The target was a zinc-ribbon domain-containing protein from Pseudomonas protegens, possibly a single domain of it.

Target sequence: MRSNIKAMKNMARARGGDCLSKEYVDSATKLQWQCSIGHTWYAIPHSITQGRWCPECSFLAKCRNEQKRRRYL

Starting antibody Fv, numbered sequentially along each chain: VH: EVKLVESGGGLVKPGGSLKLSCAASGFTLSKSGMSWVRQTPEKRLEWVVSINRGGTEYYLDSVKGRFTVSRDNARNILYLQMTSLRSEDTAMYFCAREEFLDKRFYLTMDVWGAGTSVTVSS VL: DVLMTQTPLSLPVSLGDQASISCRSSQTVVLPGGINLLDWFLQKPGQSPKLLIYKASNRFSGVPDRFSGSGSGTDFTLKISRVEAEDLGVYYCFQRYNLEYTFGGGTKLEIK

Computed backbone of the complex, before any changes:
């Protein structure tokens, strides 16, 4: 059950995205993630396993102003 | 109504090529992940390829280098270009939409086409 | 590679019977947090497969509540409380946990 880069990719793909990094070090070393529409960001694996995902998509989902939302889509 | 219609199947000799089409209606193809799944004559289902909304492609190992998925977003058509065809590629080929359920938390194949038949035989 | 084994291969029933179909994976298909990446599809005669159950136990839109899915990790079950004629066909489990994504071999539900 040890984490590895394959497990990170599997977890990201379940959300329609991917993990773009080639090597996993530990749960506190940042990896590069990609969401289903192509945004990329860096985050530690621990944050992802706790349920965090794409910050850009999270910002867009909270935005009440359609003009601001369209800038990021 | 969301609908997928495959075409382009046929009879081809080993080593040959075919290009399958999947015409989508009722949704914007470029805003969804898509898959090709095939059903062998023995009725086994095999996942073949997926492409996500961002364009990342994942292939079954046995078709890697021989099959290419692509989209024409203006025409709302998904393609599967098949080359170096083998007898084991004989199947009914389905396209399927990958859609998020549970408010974007779970991805699965929610709509399938009717399929197009590919026969690879000498 | 994750092998998906379904039992039985054929399940003859009378209408109104309960039916139970097993799917076993050769390795876990559950993510951290308990999310099972396991779907069930039904292929009725002459049709393409259709999504029935997702996430091991969630019924897809329009699926009658006589269908229920259960299990976690490696062992999964699909149950039909009272089989109707429209339920006949081949049931496939499908894992989306690990590439290459794989289907079970199918279970044919048919009339005795």
């Amino acid at each position: 059950m040890r984490s590895n880069i394959k497990a990170m990719k599997n977890m990201a793909r379940a959300r329609g995205g991917d993990c773009l990094s080639k090597e996993y070090v530990d749960s506190a070393t940042k990896l590069q993630w990609q969401c289903s529409i192509g945004h990329t960001w860096y985050a530690i694996p621990h944050s992802i396993t706790q349920g965090r995902w794409c910050p850009e998509c999270s910002f867009l989902a909270k935005c009440r102003n359609e003009q601001k939302r369209r800038r990021y889509l | 109504e969301v609908k997928l219609v495959e075409s382009g199947g046929g009879l081809v000799k080993p080593g040959g090529s075919l290009k399958l089409s999947c015409a989508a209606s009722g949704f914007t193809l470029s805003k969804s992940g898509m898959s090709w799944v095939r059903q062998t004559p023995e009725k086994r289902l095999e996942w073949v390829v997926s492409i996500n909304r961002g364009g990342t492609e994942y292939y079954l190992d046995s078709v890697k280098g021989r099959f290419t998925v692509s989209r024409d977003n203006a025409r709302n058509i998904l393609y599967l270009q098949m080359t170096s065809l083998r007898s084991e590629d004989t199947a009914m080929y389905f396209c399927a939409r990958e859609e998020f359920l549970d408010k974007r938390f779970y991805l699965t194949m929610d709509v399938w086409g009717a399929g197009t038949s590919v026969t690879v035989s000498s | 590679d994750v092998l998906m084994t379904q039992t039985p291969l054929s399940l003859p029933v009378s209408l109104g019977d309960q039916a139970s179909i097993s799917c076993r994976s050769s390795q876990t298909v559950v993510l951290p947090g308990g999310i099972n990446l396991l779907d069930w599809f039904l292929q009725k005669p002459g049709q393409s497969p259709k999504l029935l159950i997702y996430k091991a136990s969630n019924r897809f839109s329009g699926v009658p509540d006589r269908f229920s899915g259960s299990g976690s990790g490696t062992d999964f079950t699909l149950k039909i409380s009272r089989v109707e004629a429209e339920d006949l066909g081949v049931y496939y489990c499908f894992q989306r946990y690990n590439l290459e994504y794989t289907f079970g071999g199918g279970t044919k539900l048919e009339i005795k």

All structures were computer models, and all effects on binding were predicted from them rather than measured.

## Variant 1

Heavy-chain R53Q and L107R left predicted binding essentially unchanged. In CDR-H2, R53 had rested against target I37, whereas glutamine made a backbone hydrogen bond with target S36. In CDR-H3, L107 had only grazed target R13, A14 and G16, and arginine settled against G16. The starting design remained the reference.

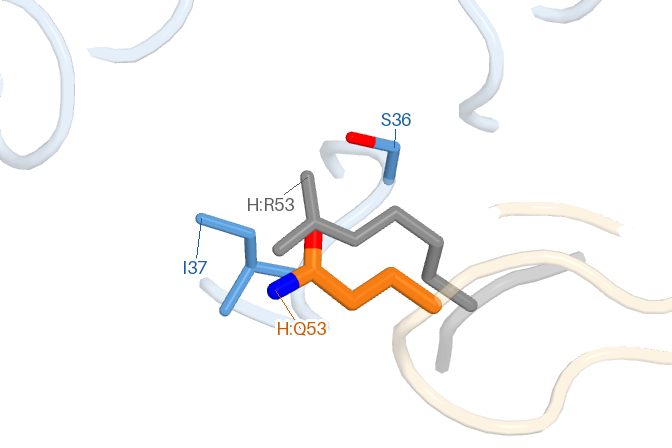
Heavy-chain R53Q beside target S36 and I37, with the old side chain gray, the new one orange and target residues blue. The close-ups each come from a single predicted structure, whose polar contacts are dashed; a bond that most other predictions lack is treated as absent in the text.

## Variant 2

Heavy-chain G54S with light-chain L31R and L99S greatly reduced predicted binding. No reliable complex was modelled. In the reference, G54 shared a backbone hydrogen bond with target S36, while L31 and L99 lay against target M11 and R13. Replacing both leucines may have removed useful nonpolar contact, and arginine may have suited this basic helix poorly.

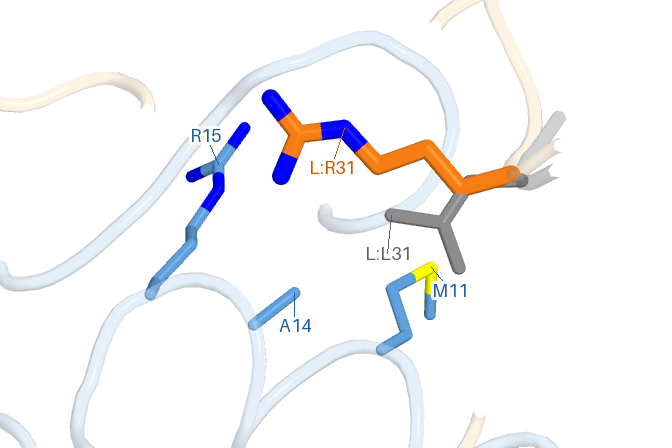
Light-chain L31R near target M11, A14 and R15, with the variant overlaid on the reference pose.

## Variant 3

Heavy-chain Y58N and light-chain L37Y were predicted to destabilize the complex severely, leaving its geometry uncertain. Y58 had contacted target R13 and D18 and hydrogen-bonded to D18 and the G17 backbone, a span probably beyond asparagine. Tyrosine may also have been too bulky where L37 met target A14.

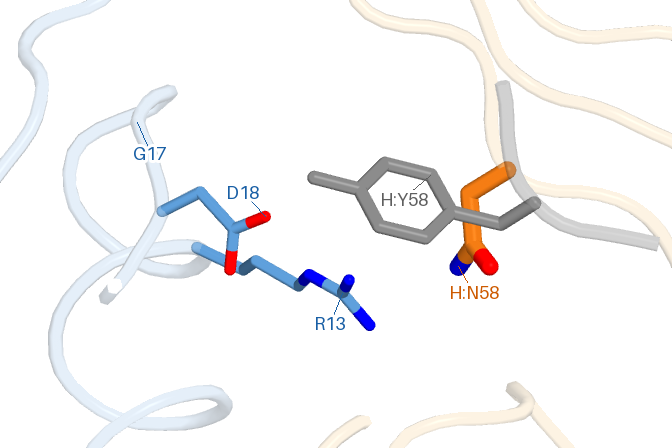
Heavy-chain Y58N with target R13, G17 and D18.

## Variant 4

With heavy-chain T56K and F100D, predicted binding was improved. T56 had hydrogen-bonded to target Q34, and the longer, positive lysine formed a salt bridge with target D18. F100 had lain against target R15 and S36, but aspartate had no persistent partner.

The pose shifted, bringing heavy-chain N52, F105 and Y106 against target S36, W53 and A14, respectively. Hydrogen bonds from heavy-chain Y58 to target D18 and from the light-chain Y97 backbone to target N10 were lost. Neither mutation could be credited alone, and both entered the new reference.

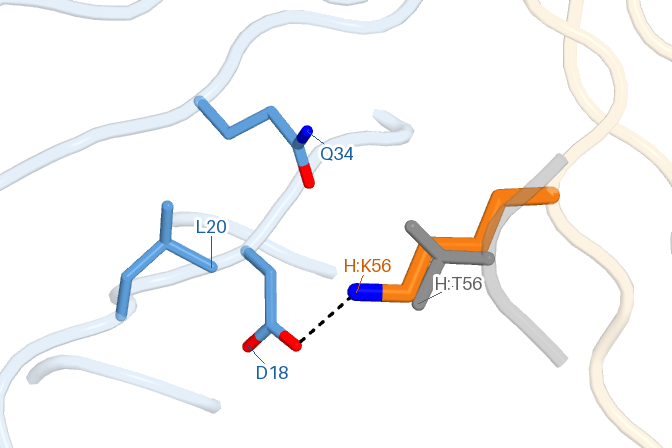
Heavy-chain T56K with target D18, L20 and Q34.

## Variant 5

Predicted binding was sharply reduced by heavy-chain G54S, Y106G and L107V, which gave no dependable pose. Y106 had covered target A14 and R15 and hydrogen-bonded to R15, while L107 had touched R15 and bonded backbone to backbone with A14. Removing the ring and shortening its neighbor plausibly weakened this patch, although serine may also have disturbed the G54 bond to target S36.

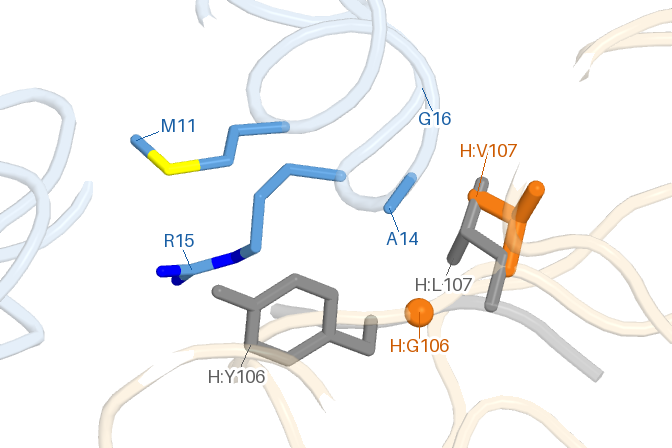
Heavy-chain Y106G and L107V with target M11, A14, R15 and G16.

## Variant 6

Light-chain N98D was predicted to stabilize the complex. This CDR-L3 asparagine had only brushed target K6 and N10. Aspartate formed a salt bridge with K6 and both touched and hydrogen-bonded to N10, while heavy-chain K56 gained contact with target D18. Because the two side chains are similar in size, the added negative charge probably explained the gain. The mutation was carried forward.

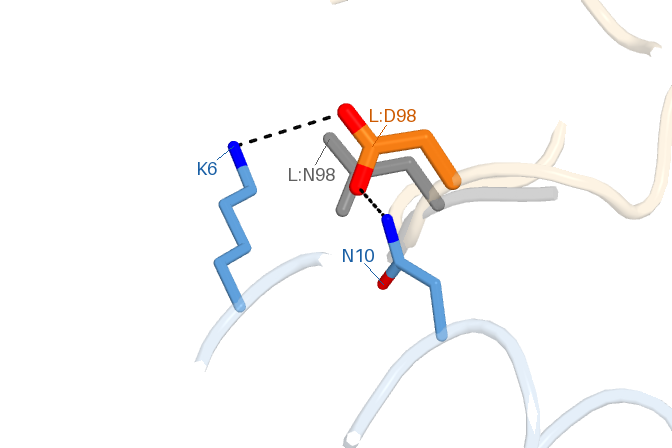
Light-chain N98D with target K6 and N10.

## Variant 7

Light-chain R96I and Y97D strongly reduced predicted binding, and the antibody could not be placed reliably. R96 had made only marginal contact with target R13 and A14, as had Y97 with target M1 and N10. Such sparse contacts did not explain the loss, which may have reflected a change in CDR-L3 shape.

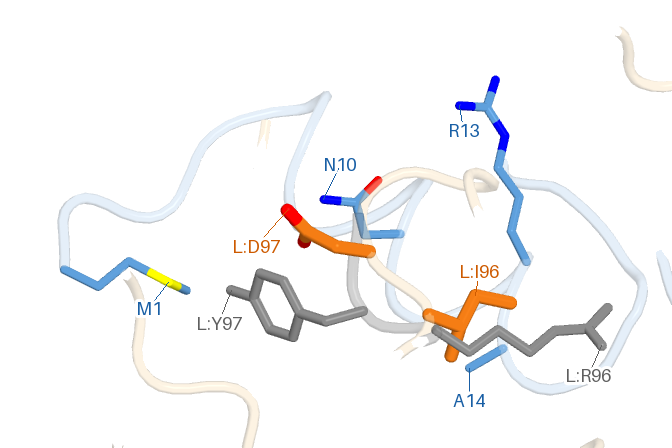
Light-chain R96I and Y97D near target M1, N10, R13 and A14, superimposed on the reference pose.

## Variant 8

Predicted binding was about the same with heavy-chain G54A. Alanine preserved the backbone hydrogen bond to target S36 and added contact with target I37, while light-chain D98 lost its close fit against target N10. A methyl group thus appeared tolerable here, but the reference kept glycine.

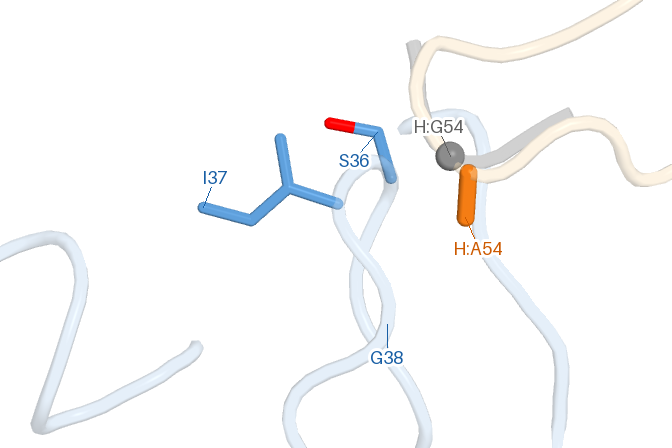
Heavy-chain G54A with target S36, I37 and G38.

## Variant 9

Heavy-chain N52F with light-chain Y97N was predicted to destabilize the complex markedly. N52 had hydrogen-bonded to the target G16 backbone and touched target S36. Phenylalanine, lacking a polar side chain, merely leaned on G16. Light-chain N97 gained a backbone bond to target N10, but neighboring D98 lost its hold on that residue. New contacts with target R13 and C57 did not compensate, suggesting that the lost polar interactions mattered more.

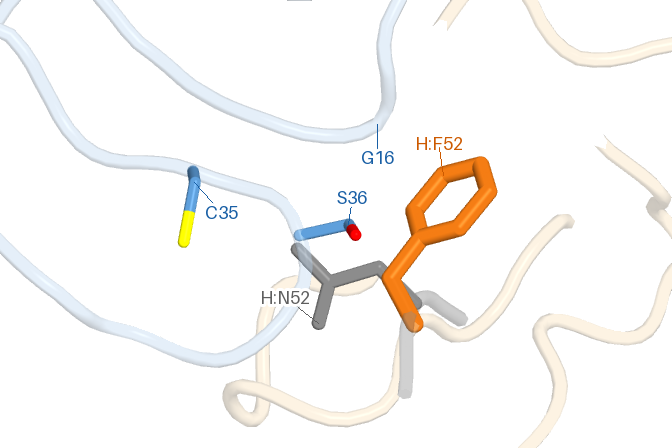
Heavy-chain N52F with target G16, C35 and S36.

## Variant 10

Heavy-chain Y58H and L107I reduced predicted binding. Histidine still lay against target R13 but lost the hydrogen bond to the target G17 backbone, probably through shorter reach. Isoleucine kept the backbone bond to target A14 but gave up leucine's contact with target R15. Either loss could have contributed, despite a new contact between light-chain L99 and target R13.

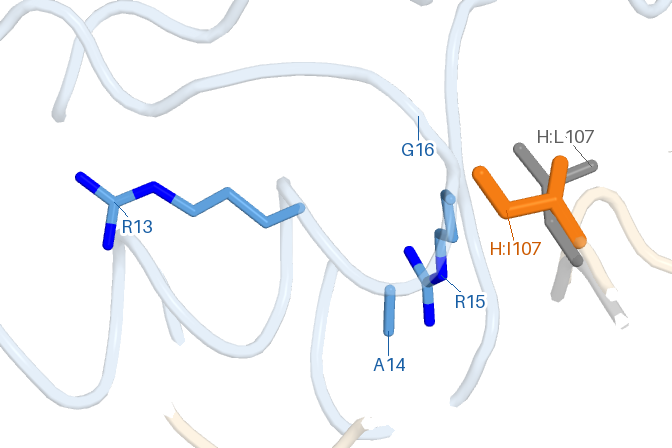
Heavy-chain L107I with target R13, A14, R15 and G16.

## Variant 11

Combining heavy-chain K56Y and F105M with light-chain L31M reduced predicted binding substantially. No trustworthy pose emerged. Tyrosine could not reproduce the K56 salt bridge to target D18. Flexible methionines may also have fitted less well where F105 had met target R15 and W53 and where L31 had met target M11.

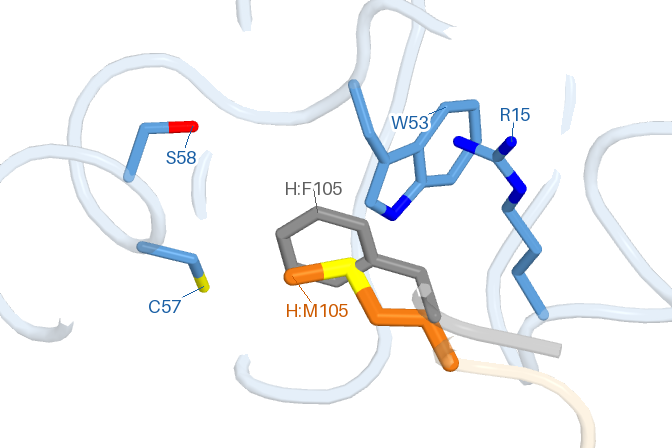
Heavy-chain F105M with target R15, W53, C57 and S58.

## Variant 12

Heavy-chain R53W and K56Y, together with light-chain T28I, were predicted to destabilize the complex greatly. Y56 touched and hydrogen-bonded to target Q34, but the interactions with target D18 disappeared, again pointing to the value of lysine's charge. Tryptophan retained contact with target I37 but lost the backbone bond that R53 now made to target S36. Light-chain position 28 only skimmed target M1 with either residue.

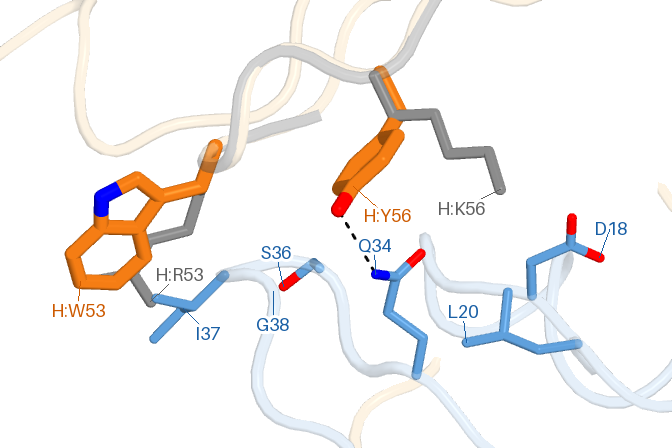
Heavy-chain K56Y and R53W with target D18, Q34, S36 and I37.

## Variant 13

Heavy-chain R53I and F105W with light-chain L99E improved predicted binding. Isoleucine kept both the backbone bond to target S36 and the contact with I37, a suitably nonpolar partner. The larger tryptophan ring extended phenylalanine's contacts with target R15 and W53 to C57 and S58.

Light-chain L99 had been only loosely near target N10 and R13, whereas E99 made a backbone hydrogen bond to R13. Its charge may have suited the basic helix, although no salt bridge appeared. Target N10 lost its contacts with light-chain D98 and gained one with light-chain L31. All three mutations joined the reference, their separate contributions unresolved.

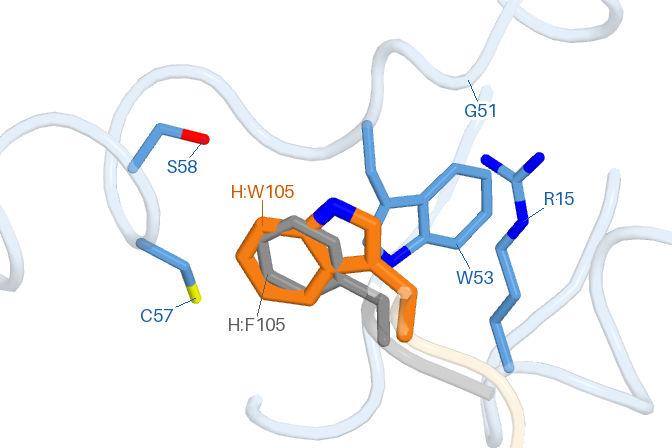
Heavy-chain F105W with target R15, G51, W53, C57 and S58.

## Variant 14

Predicted binding was greatly reduced by heavy-chain D100Q alone. Glutamine hydrogen-bonded to the target R15 backbone, where aspartate had made no lasting contact. However, heavy-chain K56 lost its bond to target Q34, and heavy-chain W105 lost contact with target W53 and C57. Aspartate may therefore have acted indirectly, through CDR-H3 shape or attraction to the basic target surface.

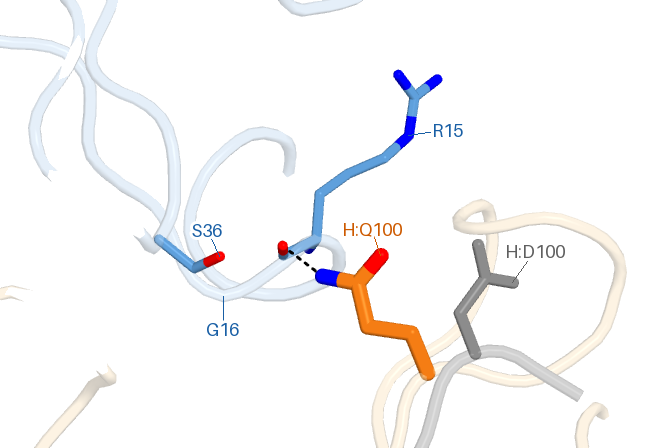
Heavy-chain D100Q with target R15, G16 and S36.

## Variant 15

Heavy-chain Y106I and light-chain L37E were predicted to destabilize the complex severely. Isoleucine gave up tyrosine's interactions with target A14 and R15 and only grazed target T49. Glutamate lost leucine's contact with target A14, whose methyl group offers a charge no partner.

The pose shifted, and heavy-chain N52 and I53 traded their interactions with target G16 and S36 for contacts at R13 and R15. The mutated positions may have helped hold CDR-H2 in register. The reference was retained.

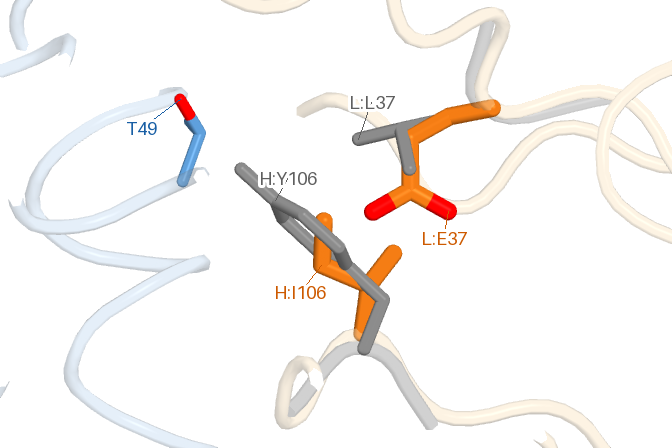
Heavy-chain Y106I and light-chain L37E with target T49, the reference antibody overlaid on the new pose.

## Final design and target preferences

Variant 13 was the best overall, carrying heavy-chain R53I, T56K, F100D and F105W and light-chain N98D and L99E. Its predicted binding was greatly improved over the start, with moderate confidence in the modelled interface.

Final sequence: VH: EVKLVESGGGLVKPGGSLKLSCAASGFTLSKSGMSWVRQTPEKRLEWVVSINIGGKEYYLDSVKGRFTVSRDNARNILYLQMTSLRSEDTAMYFCAREEDLDKRWYLTMDVWGAGTSVTVSS VL: DVLMTQTPLSLPVSLGDQASISCRSSQTVVLPGGINLLDWFLQKPGQSPKLLIYKASNRFSGVPDRFSGSGSGTDFTLKISRVEAEDLGVYYCFQRYDEEYTFGGGTKLEIK

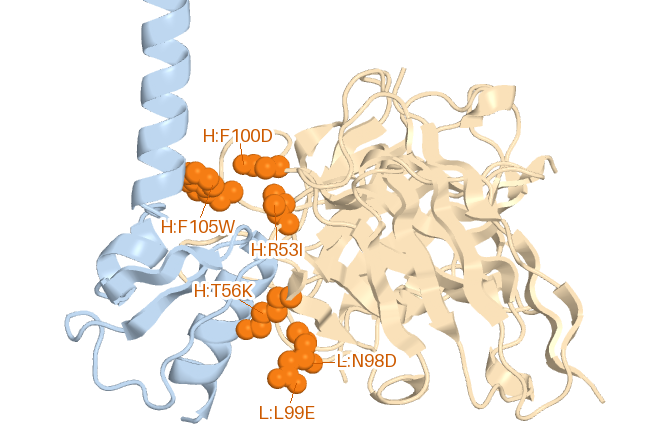
The final complex, with the target pale blue, the antibody pale orange and mutated side chains as orange spheres.

The predictions favored complementary charges: light-chain D98 opposite target K6 and heavy-chain K56 opposite target D18. They also favored heavy-chain D100 over glutamine, despite its lack of direct contact. Around target A14, R15 and W53, they favored large aromatics at heavy-chain 105 and 106 and leucine at 107, with light-chain L31 and L37 covering target M11 and A14.

In CDR-H2, the preferred residues were N52 and Y58 for hydrogen bonds to the target G16 and G17 backbone, isoleucine at 53 against target I37, and glycine or alanine at 54 beside target S36. The models argued against neutralizing heavy-chain K56 or D100, shrinking heavy-chain Y58 or Y106, replacing heavy-chain N52 with a nonpolar ring, charging light-chain L31 or L37, or altering light-chain R96 and Y97 together. Of these cautions, only the one for D100 rested on an isolated mutation.